The binder covered a largely helical surface of ClpS, the ATP-dependent Clp protease adapter protein of Clostridium acetobutylicum, where nonpolar side chains lay among lysines and other polar residues. It was a 78-residue minibinder that met this surface with four strands and a helix. None of these binders was made or assayed, and all structures and binding effects are predictions.

Target sequence: MSLKTSFDENIKQKHKIEKPKMYKVILHNDDYTTMEFVIEILINVFNKVPANAVKITFDVHKNGIGIAGVYPYDIAATKINEVKKLAYKNGYPLKLTMGEV

Starting binder: MSKNEIIIFIINLDDDHIIIATLNPKEGTLTVSIIEKKTGKILFKEKFNISGMDLEDIIEEIKELDPDMEIYTIPVSQ

Backbone model:
């Protein structure tokens, strides 16, 4: 009897924990990365509509940061790594971070 | 949605700047400009290929940028 009750409580706690945490991907302004490159990665890696990519790029330039998107941890980390590789290939010091929402 | 129409979105960025986005479904393009309000100066302008994208998704995503944006639809001459 007590064993069955304990098992049910563990299942309930497991289902409560399965809800994924979401992370915002943050682009940081710098003096070397071009607006065109930032727009391109927002369209191609973050799947932004071009008008939205331009708006986010403007925000990064104006405010120092911009949000590229919101994803579960593994997806956010994968997209950050994709952009880091592209930025390295082009010689840009573009910085990306993530933060829990 | 008709491919024979051009849709123009006028989007407020801040007190001094707007985005003008021109969606041309027949051409498969979205032209995006940043305009300085006081001078009319074009600070940025680029044409983007959107042929592989869903038009309704494009329109809905753009609408999220500015809930008070002006939207104009212009028929394309044959």
């Amino acid at each position: 009897m007590s064993l069955k009750t304990s098992f049910d409580e563990n299942i309930k706690q497991k289902h409560k924990i399965e809800k994924p945490k979401m992370y915002k991907v943050i682009l940081h302004n710098d003096d070397y990365t071009t607006m065109e490159f930032v727009i391109e990665i927002l369209i191609n890696v973050f799947n932004k509509v071009p008008a939205n990519a331009v708006k986010i790029t403007f925000d990064v330039h104006k405010n120092g940061i911009g949000i590229a998107g919101v994803y579960p941890y593994d997806i956010a980390a994968t997209k950050i790594n994709e952009v880091k590789k592209l930025a390295y290939k082009n010689g840009y010091p573009l910085k990306l971070t993530m933060g829990e929402v | 949605m008709s491919k024979n129409e051009i849709i123009i979105f006028i989007i407020n960025l801040d007190d001094d700047h707007i985005i003008i986005a021109t969606l041309n479904p027949k051409e498969g393009t979205l032209t995006v400009s940043i305009i300085e309000k006081k001078t009319g100066k074009i600070l940025f302008k680029e044409k983007f290929n959107i042929s592989g994208m869903d038009l309704e998704d494009i329109i809905e995503e753009i609408k999220e940028l500015d809930p008070d944006m002006e939207i104009y639809t212009i028929p394309v001459s044959q």

Each step placed one or more replacements in the parent, the best binder up to that point.

## Step 1: E46->Q

Binder E46, on strand 4, had no lasting contact with the target. For this binder, E46->Q was predicted to be about neutral for binding, and it was not kept. The glutamine only grazed target E36, suggesting a peripheral position.

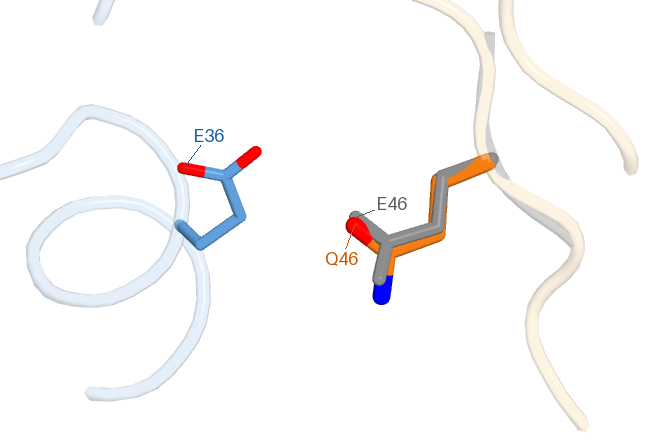
E46->Q beside target E36, with the old side chain gray, the new one orange and target residues blue. In every panel, a dashed line is a polar contact in that particular model; only those that persist from model to model count as bonds in the text.

## Step 2: A21->I

Binder A21, on strand 2, just reached target A51. The predicted call on A21->I was reduced binding, so the parent stood. Isoleucine pressed against target A51, while binder L13 and H17 lost target F58 and H17 engaged target K62 instead. The added bulk may have displaced the sheet.

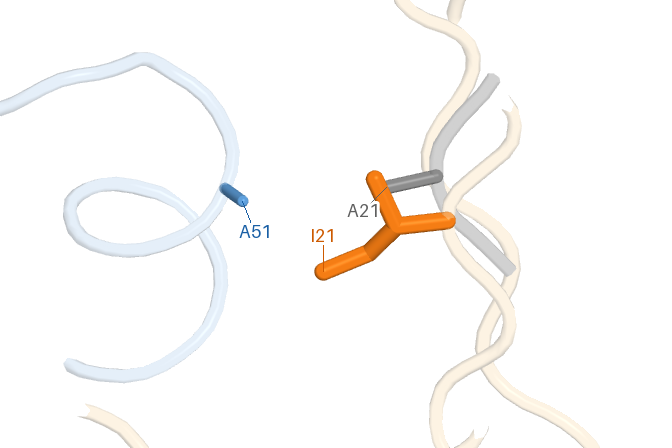
A21->I beside target A51.

## Step 3: H17->W + F48->L + L65->A

Binder H17 lay against target F58, binder F48 against target I39, I43, P50 and V54, and binder L65 against target A51, N52 and K55. In this variant, modelled recognition of the target was poorer, and it was dropped. The binder sat differently, with none of the new residues in sustained contact. Shrinking two nonpolar side chains plausibly removed support, though the replacements' effects could not be separated.

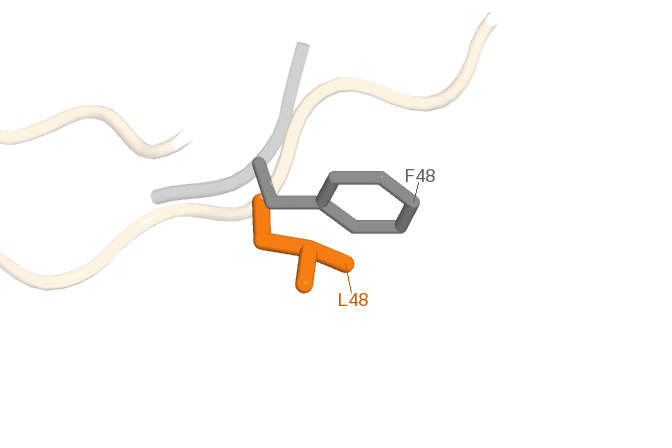
F48->L, with the old binder overlaid on the new pose and no target residue near enough to draw.

## Step 4: I19->L + Y72->F

Binder I19, on strand 2, touched target V54 and K55, while Y72, on strand 5, had no regular partner. With I19->L + Y72->F, the parent was outperformed in predicted binding, and both were carried forward. L19 kept the same partners and F72 gained none. Leucine may have fitted better, but the contacts did not show which replacement mattered.

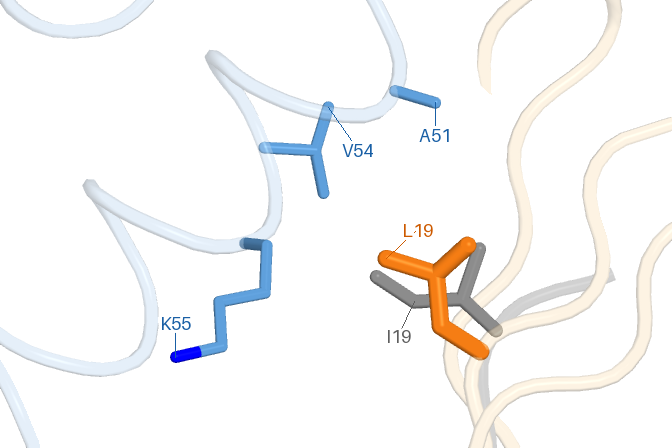
I19->L with target A51, V54 and K55.

## Step 5: L13->E + H17->Y + I58->M

Binder L13, on strand 1, rested on target K55 and F58; binder H17 shared that phenylalanine, and binder I58, in the helix, met target V49. Against the parent, the computed outcome was strongly negative for binding, and the set was discarded. Y17 touched target F58 and K62, and M58 retained target V49, but E13 lost its contacts. Putting a charge beside the target's aromatic ring was a likely cost, though it was not tested alone.

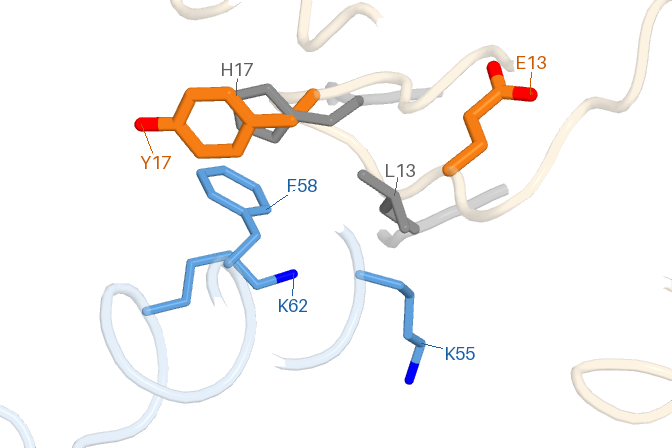
H17->Y and L13->E with target K55, F58 and K62.

## Step 6: F48->Y + I50->L + E61->Y

Binder F48 covered target I39, I43, P50 and V54, and binder I50, in a loop, shared the proline. Binder E61 touched target V49 and hydrogen-bonded to its backbone and to target N52. Together the replacements were predicted to hinder binding, and none was kept. The pose changed and all three positions disengaged. A hydroxyl on the nonpolar patch, or removal of the glutamate, could have contributed.

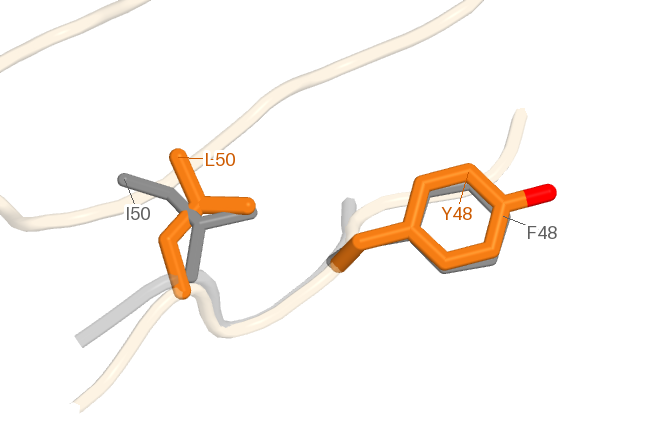
F48->Y and I50->L, with the old binder overlaid on the new pose and no target residue within drawing range.

## Step 7: I58->V + M69->P

Binder I58 leaned on target V49, while loop residue M69 made no persistent contact. The prediction was essentially unchanged binding, leaving the parent in place. Valine still reached target V49, which may explain why the shorter side chain was tolerated.

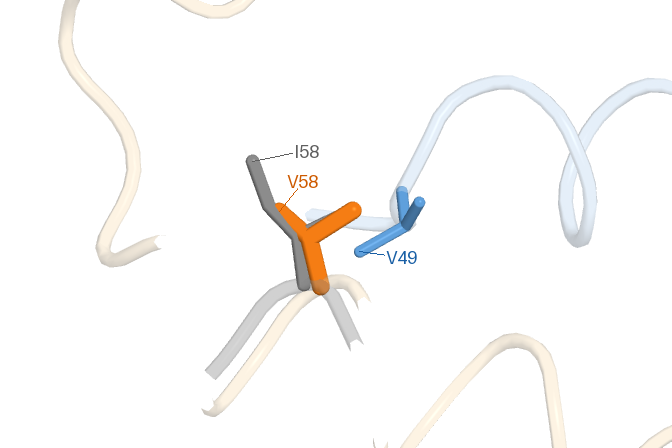
I58->V beside target V49.

## Step 8: I62->L

Binder I62, in the helix, sat against target V49 and A51. In the I62->L variant, predicted recognition was far poorer, so isoleucine stayed. Leucine only brushed target A51; binder L13 and D14 also lost target F58, and binder L19 lost target V54. Moving the side chain's branch point apparently disturbed the fit well beyond this position.

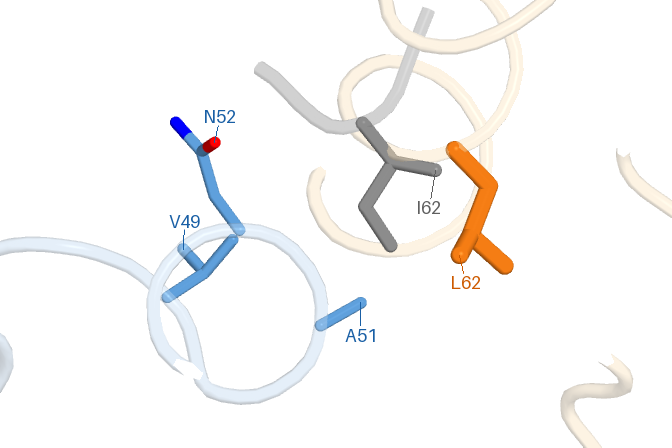
I62->L with target V49, A51 and N52.

## Step 9: E46->Q + E60->D + F72->I

Binder E46, E60 in the helix and F72 all lacked stable target contacts. The variant surpassed the parent as a predicted binder and took its place. The new residues made no stable contacts either, leaving the gain unexplained. E46->Q alone had been about neutral in an earlier parent, but its share here was unknown.

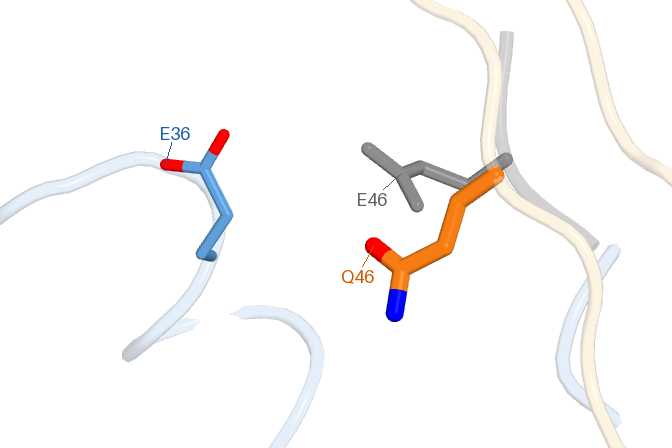
E46->Q with target E36.

## Step 10: E61->M + L65->Y

In the binder's helix, E61 touched target V49 and N52, and L65 touched target N52 and K55. Computed binding fell far below the parent's, and the pair was rejected. M61 kept target V49 and a backbone hydrogen bond to N52 but no longer nestled against that asparagine. Y65 additionally reached target I56, while binder I58 lost target V49. The larger ring or missing carboxylate may have unsettled the helix.

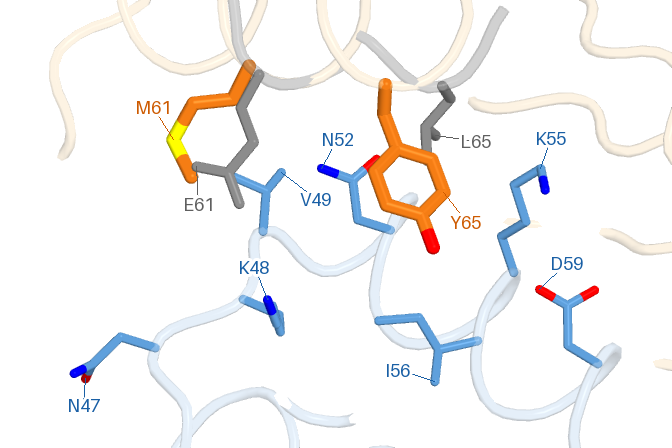
E61->M + L65->Y with target residues including V49, N52, K55 and I56.

## Step 11: F48->L

From strand 4, binder F48 spanned target I39, I43, P50 and V54. On its own, F48->L was predicted to hinder binding severely, and it was not adopted. The binder could not be placed reliably. Leucine was probably too small to substitute for the broad ring across this nonpolar patch.

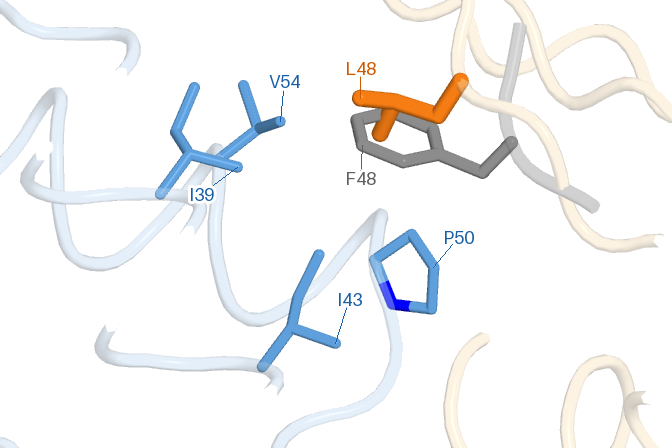
F48->L with target I39, I43, P50 and V54.

## Step 12: V32->W

Binder V32, on strand 3, fitted against target A51 and V54. The predicted call on V32->W was greatly reduced binding, so valine remained. No trustworthy arrangement of the complex emerged. Tryptophan likely needed more room than lay between the binder's sheet and the target's helix.

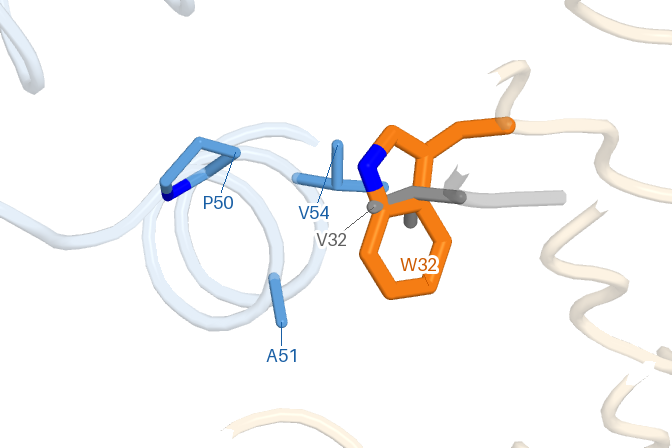
V32->W with target P50, A51 and V54.

## Step 13: I62->L

In the current parent, binder I62 still contacted target V49 and A51. With I62->L, modelled recognition was again much poorer, and the parent was retained. Leucine scarcely reached target A51, and the same sheet contacts with target F58 and V54 disappeared. The repeat supported a need for isoleucine's shape, beyond its nonpolar character.

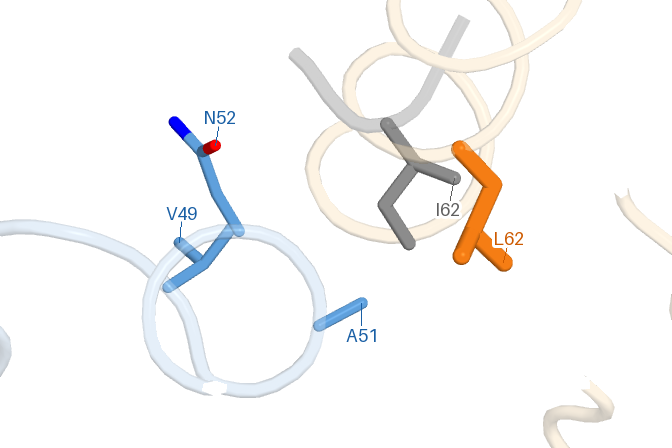
I62->L beside target V49, A51 and N52.

## Step 14: D14->Q + L19->M

Binder D14, on strand 1, touched target F58 and formed a salt bridge with target K62; binder L19 lay on target V54 and K55. The parent remained by far the better predicted binder. Q14 kept target F58 and hydrogen-bonded to target N63, leaving the lysine to binder D16. M19 traded target V54 for A51. Losing the original charge pair, the valine contact or both could account for the drop.

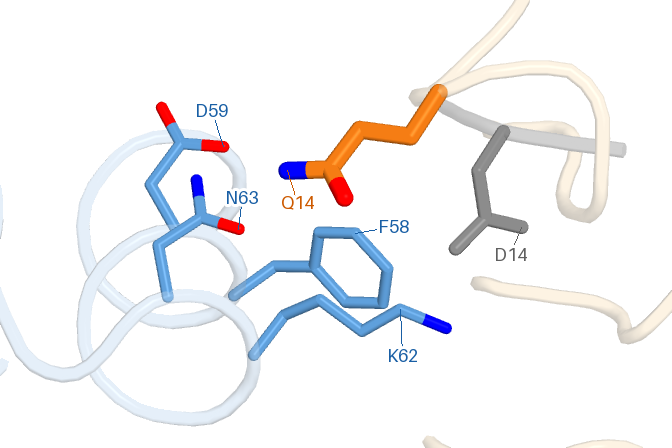
D14->Q with target F58, D59, K62 and N63.

## Step 15: I6->V + K45->R + E56->D

Binder I6 on strand 1, K45 on strand 4 and E56 in the helix had no consistent target partners. The computed outcome was negative for binding, and the parent stood. The new residues also lacked partners, but binder F44 lost target M35 and binder I58 lost target V49. Any link was presumably indirect.

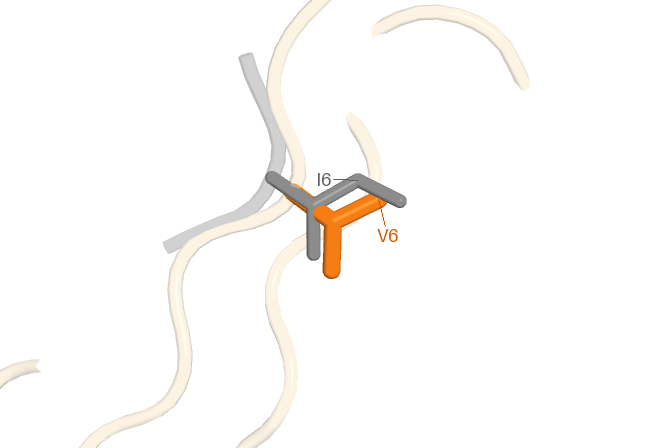
I6->V, with no target residue close enough to show.

## Step 16: L30->E

Binder L30, on strand 3, rested on target P50. For this binder, L30->E was predicted to help binding, and it was kept. Glutamate preserved the proline contact and hydrogen-bonded to the backbone of target A51. Nearby, binder M53 gained target V49 as binder I62 lost it. The gain probably came from a side chain whose carbons could cover the proline while its carboxylate accepted a backbone hydrogen bond.

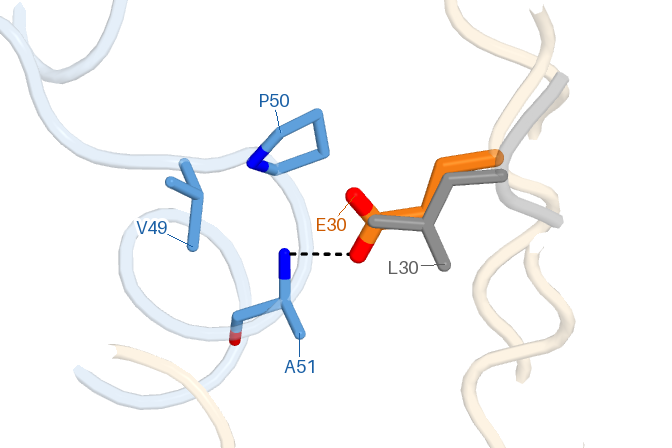
L30->E with target V49, P50 and A51.

## The resulting binder

The best design came from step 16 and was predicted to bind far better than the start, with a confidently modelled interface. It carried I19->L + L30->E + E46->Q + E60->D + Y72->I, the last by way of phenylalanine.

Final binder: MSKNEIIIFIINLDDDHILIATLNPKEGTETVSIIEKKTGKILFKQKFNISGMDLEDIIDEIKELDPDMEIITIPVSQ

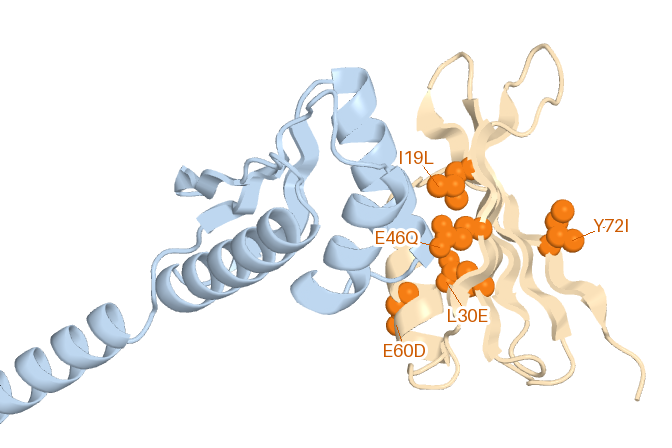
The whole final complex, with the target pale blue, the binder pale orange and side chains differing from the start as orange spheres.

## What the target wanted

The predictions favored a closely fitted nonpolar center: phenylalanine at binder position 48 over target I39, I43, P50 and V54, a small valine at 32 against target A51 and V54, and isoleucine at 62 against target A51. Beside it, they favored glutamate at binder position 30, bonded to the target's backbone.

Evidence from combined replacements was less specific. It supported binder L13 and H17 on target F58, binder D14 paired with target K62, binder L19 on target V54 and K55, and binder E61 and L65 around target N52. Binder position 58 appeared to accept isoleucine or valine.

The predictions argued against extra bulk at binder positions 21 and 32, and against leucine at 48 or 62, however conservative those leucine replacements looked.